The binder covers a surface of the target made of an exposed strand edge, the loop that follows it and the flanking helices. The target is a nucleotide-binding protein of the UspA family from Halobacteria, and the binder is a 94-residue minibinder.

Target sequence: MYTDILIPTDGSQGAKAALEHSIEIASKWDATLHTLYVADARLARSGPLLETLRGEGRKAVRDVEVTGIQVGLAVVTEIVEGNPHEEILDYVTEYGIDIVIMGTTAGQVSTES

Starting binder: MEKRIYIEIRIRLNNNDDIYFILIVKVEGFSEKEKRELYDDLADAFPEGEEVSLDKNGYIRFRYYRVKSRRSFRRFLRRVLKYLFDLIFRFRRR

At the start, the binder's first strand pairs with the target backbone from D98 to A106, while its second helix rests against the target helix running from P84 to T93. All structures and outcomes here come from computation, not from experiment. Each step makes substitutions in the working design, the best binder so far, and is compared with it.

Q: What happens with R74F and F91Y, both in the binder's second helix?

A: The design ranks worse, and neither is kept. F74 leans on target T93, which the arginine only grazed, but binder F73 loses its own contact there. Y91 gains a backbone hydrogen bond to target G107 while giving up the phenylalanine's contacts with T104 and T105. The lost packing may outweigh the gains.

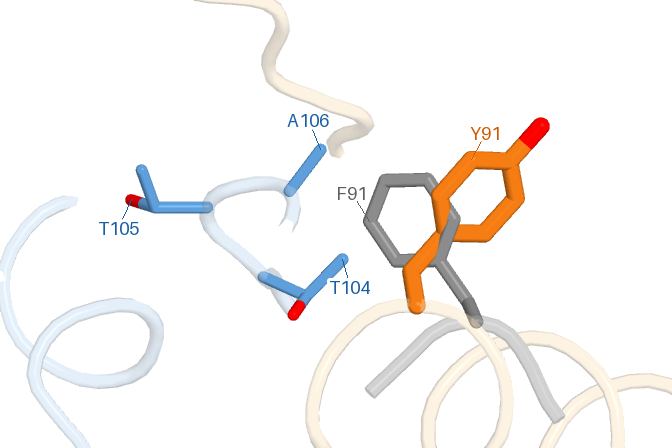
F91Y beside target T104, T105 and A106, with the old side chain gray, the new one orange and the target's residues blue. In every panel, a dashed line is a polar contact in that particular model; the text follows the consensus of the predictions, so the two can differ.

Q: What about E8W and I11G in the first strand?

A: This pair ranks far worse and is dropped, with no reliable model of the complex. E8 lay loosely near target H21, I25 and I101, and I11 bonded to the backbone of target D98. Tryptophan may be too bulky, or glycine may loosen the strand.

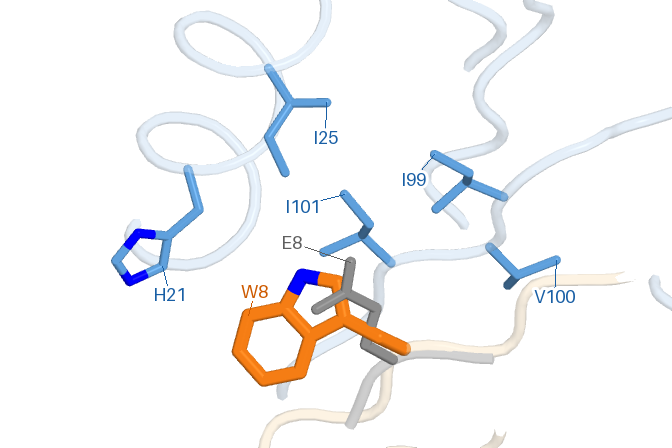
E8W with target H21, I25, I99, V100 and I101.

Q: How do I5L in the strand and I88M in the helix fare?

A: The ranking is essentially unchanged, so the working design stands. L5 keeps the backbone bond to target T104 and adds side-chain contact, while M88 reaches target M102 as well as T104. Both positions appear to tolerate these similar hydrophobic residues.

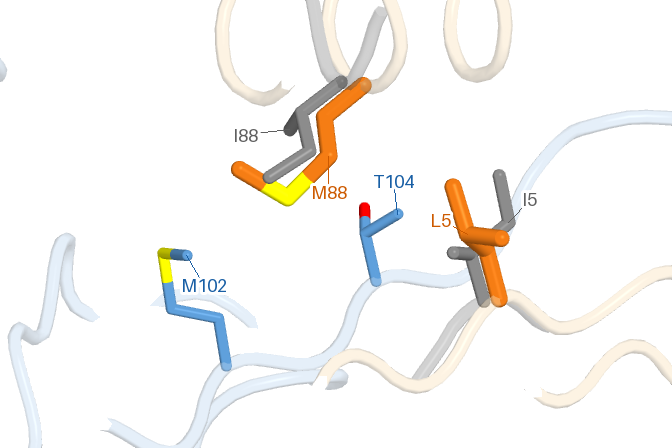
I5L and I88M with target M102 and T104.

Q: Next come E2N in the opening loop and Y6A in the strand. What do they do?

A: Predicted affinity decreases, and both are discarded. E2 rested against target T105, whereas N2 merely brushes A106. Alanine at position 6, like the tyrosine, hardly reaches target M102 and G103, so the only clear contact lost is at position 2.

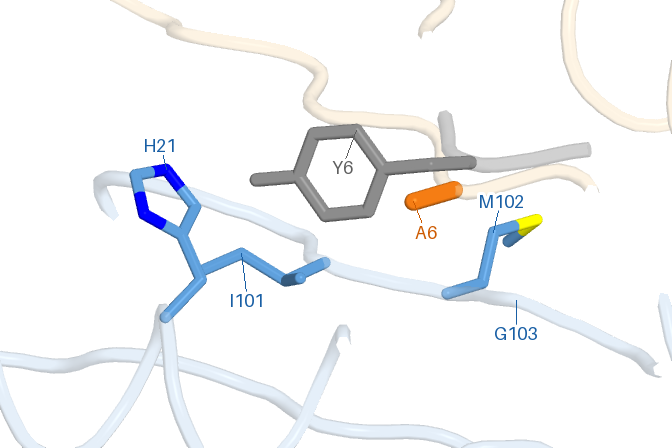
Y6A with target H21, I101, M102 and G103.

Q: And Y6L together with F85M in the helix?

A: The design ranks better and becomes the working design. L6 settles against target A18 and H21, a helix the tyrosine did not engage. M85 retains target P84, H85 and I88 but releases M102, and binder R92 gains a hydrogen bond to target S12. Leucine plausibly fits the space beside the helix, though its effect cannot be separated from the methionine's.

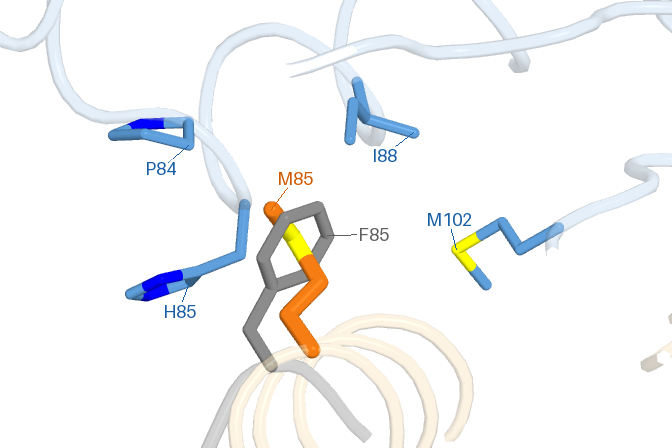
F85M with target P84, H85, I88 and M102.

Q: What follows from F73L and M85N, both in the helix?

A: These are expected to hurt, so neither stays. L73 no longer holds target T93, and N85 trades the methionine's packing against target P84, H85 and I88 for a faint touch on H85. A short polar amide probably suits this largely nonpolar patch poorly. A new salt bridge from binder R74 to target E86 does not compensate.

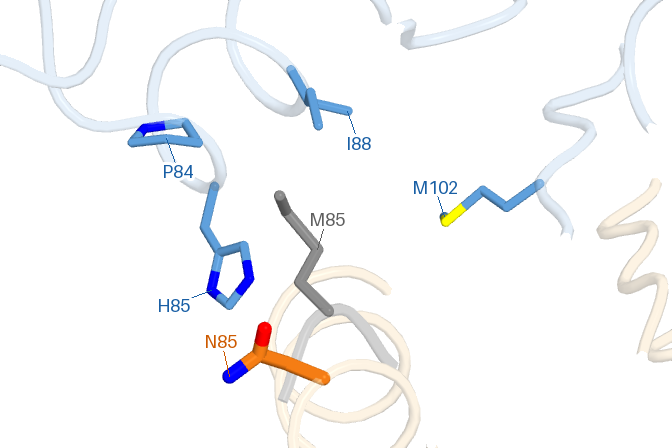
M85N with target P84, H85, I88 and M102.

Q: What if E8Q in the strand is paired with L81G in the helix?

A: The pair ranks far worse and is set aside, and the prediction finds no dependable binding arrangement. In the working design, E8 hydrogen-bonds to target H21, and L81 lies against target I88 and L89. Glutamine can still form hydrogen bonds, whereas glycine removes a hydrophobic side chain and weakens helices, making L81G the likelier cause.

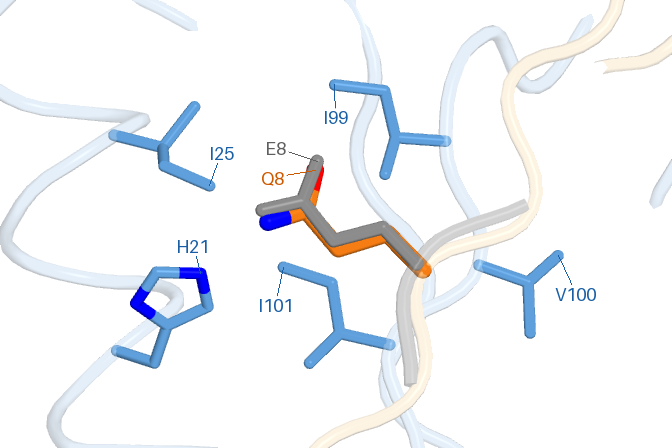
E8Q with target H21, I25, I99, V100 and I101.

Q: How does the binder take K3G in the loop and I88S in the helix?

A: Predicted affinity decreases, and the working design is retained. G3 preserves the backbone bond to target A106. Binder I88, however, had covered target M102 and T104, and serine scarcely reaches T104. Binder M85 and F91 lose contacts too, suggesting that position 88 supports the surrounding packing.

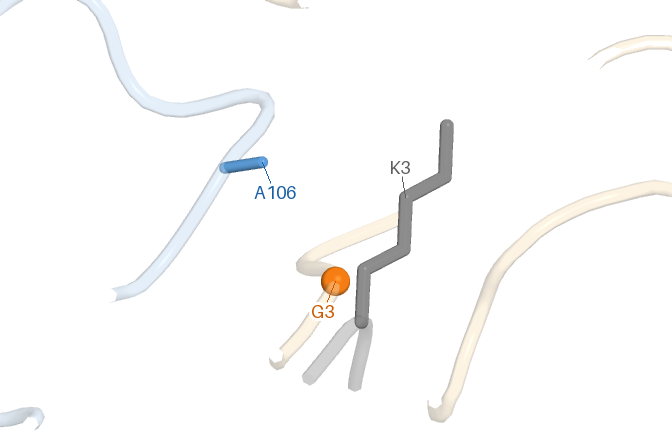
K3G with target A106.

Q: What do E2R in the loop and L81F in the helix bring?

A: The design ranks about the same, and they are not adopted. R2 touches target T105 as the glutamate did, despite the reversed charge. F81 extends beyond target I88 and L89 to V92, V100 and M102, but binder L77 loses target V92 and binder M85 loses target P84. The ring seems to fit at its neighbours' expense.

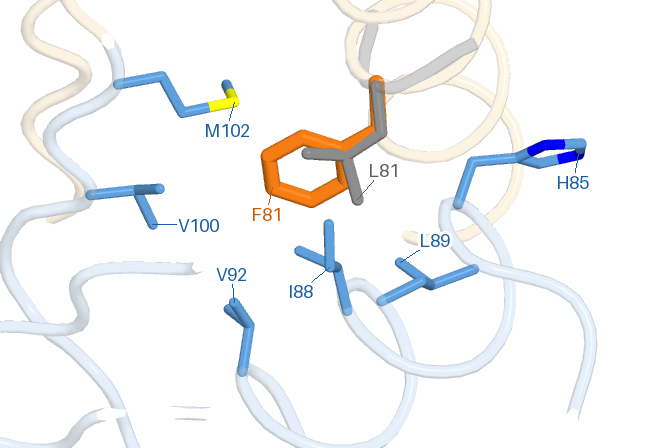
L81F with target H85, I88, L89, V92, V100 and M102.

Q: Now consider I5V and I7K, both in the strand. What is the result?

A: It ranks far worse and is rejected. The backbone bonds from binder positions 5 and 7 to target T104 and M102 disappear, and the strand slips: binder I9 now pairs with target M102, and I11 with V100. Binder L6 leaves target A18 and H21. A charged lysine facing the hydrophobic M102 could explain the slip, although valine may contribute.

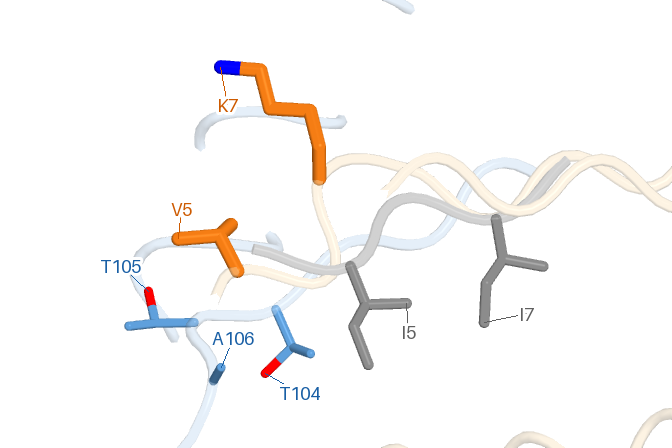
I7K and I5V with target T104, T105 and A106, the two binder models overlaid.

Q: What about E2A in the loop and R92I in the helix?

A: Together they are expected to hurt and are left behind. A2 moves from target T105 to S110. I92 still contacts target T104 but cannot make the arginine's salt bridge to D10 or hydrogen bond to S12. This polar corner probably prefers a long, positively charged side chain.

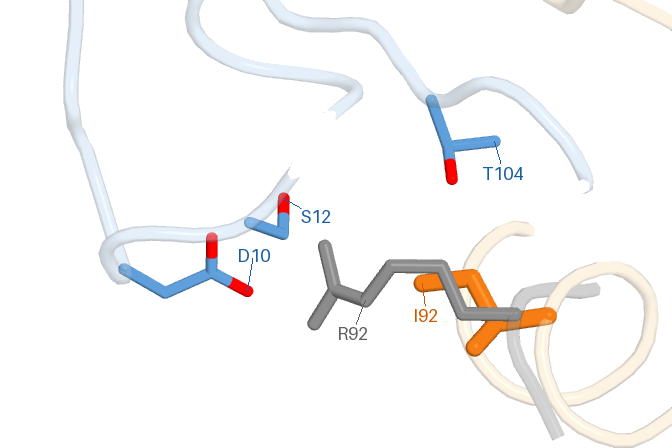
R92I with target D10, S12 and T104.

Q: Where do E8I and R12E, both in the strand, leave the design?

A: Predicted affinity holds roughly level, so nothing is carried forward. I8 replaces the hydrogen bond to target H21 with nonpolar contact against H21 and I101. E12 gives up only a marginal touch on target Y2. The glutamate's hydrogen bond therefore appears replaceable.

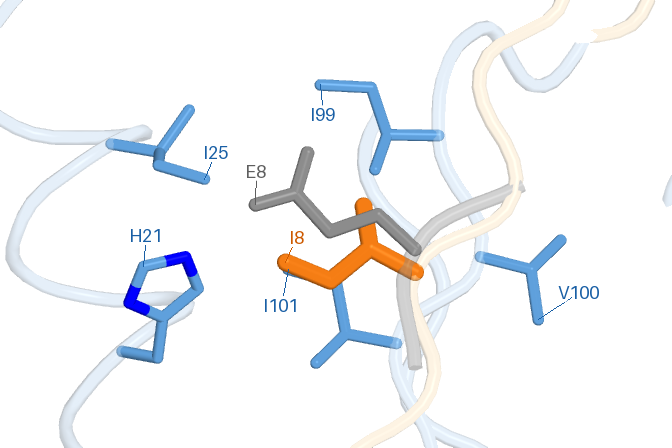
E8I with target H21, I25, I99, V100 and I101.

Q: How do E2P in the loop and F91V in the helix compare?

A: Predicted affinity increases, and both enter the working design. P2 keeps the contact with target T105. V91 touches only target T104, where phenylalanine also reached T105 and A106, and binder I7 loses its packing against target M102. The contacts do not explain the gain, though proline might stiffen the loop.

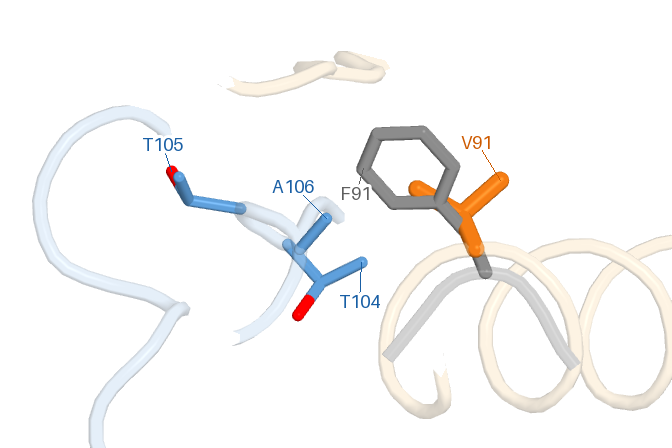
F91V with target T104, T105 and A106.

Q: What comes of I11T and R12I in the strand?

A: The design ranks far worse, and both are abandoned. T11 keeps the backbone pairing with target D98 and adds hydrogen bonding to the backbone of I97 and D98. I12 largely loses target Y2, against which the arginine now rests. These modest changes hardly account for so large a drop, but both steps that remove isoleucine 11 fare badly, hinting that its hydrophobic bulk matters.

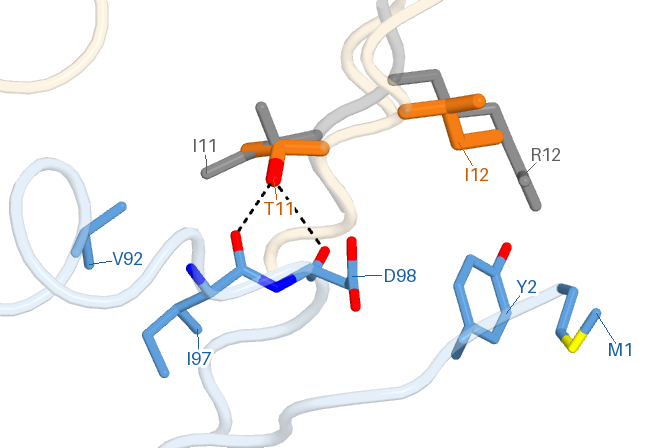
I11T and R12I with target M1, Y2, V92, I97 and D98.

Q: And R4E in the strand, with R94Q at the binder's tail?

A: The pair is expected to help and joins the working design. E4 hydrogen-bonds to target T105, which the arginine simply lay against, and binder I7 regains its packing on target M102. Q94, like R94, only skims target A106 and G107. The new hydrogen bond is a plausible, though unisolated, source of the gain.

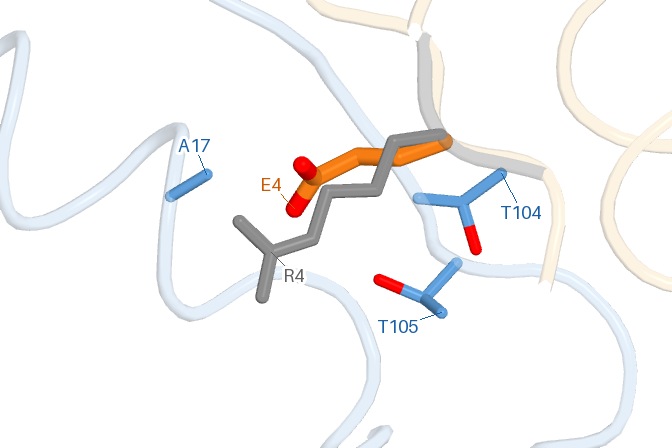
R4E with target A17, T104 and T105.

Q: What is the effect of I7V in the strand and F89R in the helix?

A: The ranking scarcely moves, and the working design stays. V7 maintains both backbone and side-chain contact with target M102, so a smaller branched hydrophobic residue seems sufficient. Binder position 89 makes no lasting contact with the target as either residue.

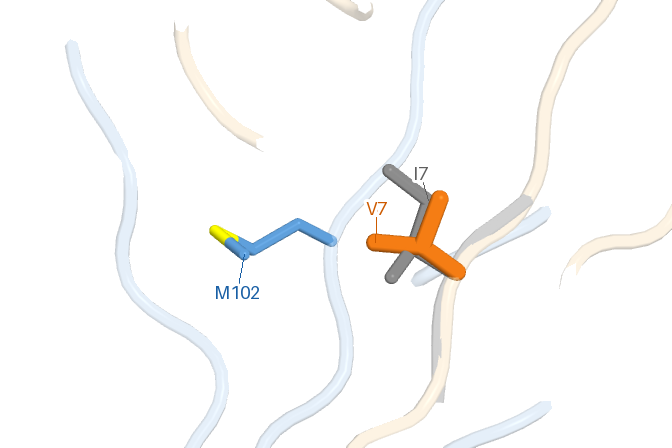
I7V with target M102.

Q: What happens with E4A and E8V, both in the strand?

A: Predicted affinity decreases sharply, and neither is taken up. The hydrogen bonds from E4 to target T105 and from E8 to target H21 vanish, and the strand slides by one residue: A4 pairs with target T104, L6 with M102 and V8 with V100. The glutamates may help set the alignment, although isoleucine was tolerated at position 8 earlier.

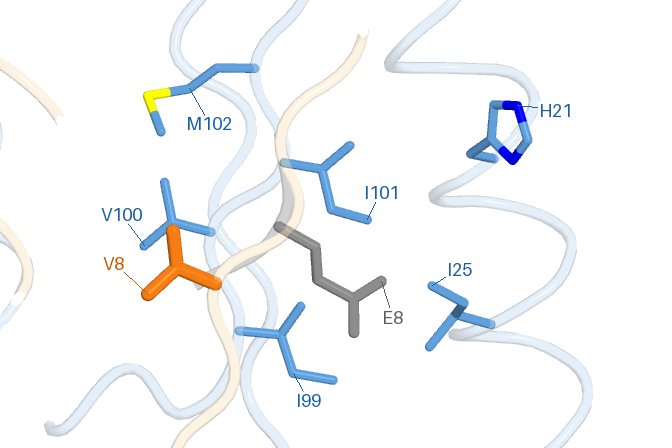
E8V with target H21, I25, I99, V100, I101 and M102.

The best design overall carries E2P, R4E, Y6L, F85M, F91V and R94Q. It ranks far better than the start, and its interface is predicted with confidence.

Final binder: MPKEILIEIRIRLNNNDDIYFILIVKVEGFSEKEKRELYDDLADAFPEGEEVSLDKNGYIRFRYYRVKSRRSFRRFLRRVLKYLMDLIFRVRRQ

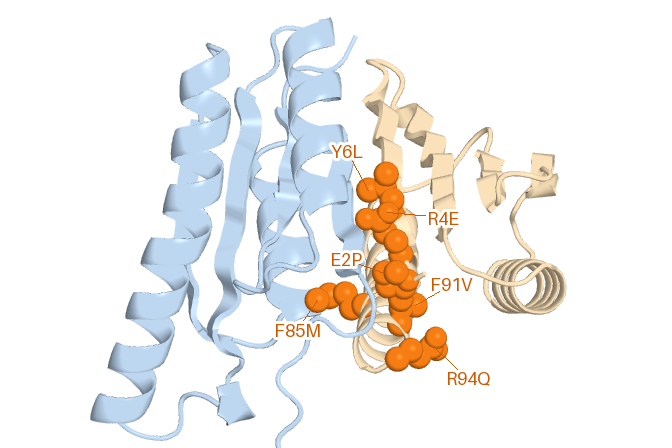
The final complex, with the target pale blue, the binder pale orange and the side chains that differ from the start as orange spheres.

What, then, does this target want? The predictions favor a strand held in one alignment, with binder positions 3, 5, 7, 9 and 11 bonding to the backbone of target A106, T104, M102, V100 and D98. Positions 5, 7, 9 and 11 are best kept hydrophobic. On the strand's other face, the favored design has leucine 6 against target A18 and H21, and glutamates 4 and 8 bonding to target T105 and H21.

Along the binder's helix, the predictions favor hydrophobic residues at 73, 77, 81, 84, 85 and 88, covering target P84, H85, I88, L89, V92, T93 and M102, with a small valine sufficing at 91. Arginines 74, 78 and 92 meet the acidic target residues D90, E86 and D10.

Because substitutions came in pairs, the cautions are inferences: avoid glycine in the interface strand or helix, charge at 7, small polar residues at 11, 85 or 88, loss of arginine 92, and changes that let the strand slip. Additional contacts alone do not bring higher predicted affinity.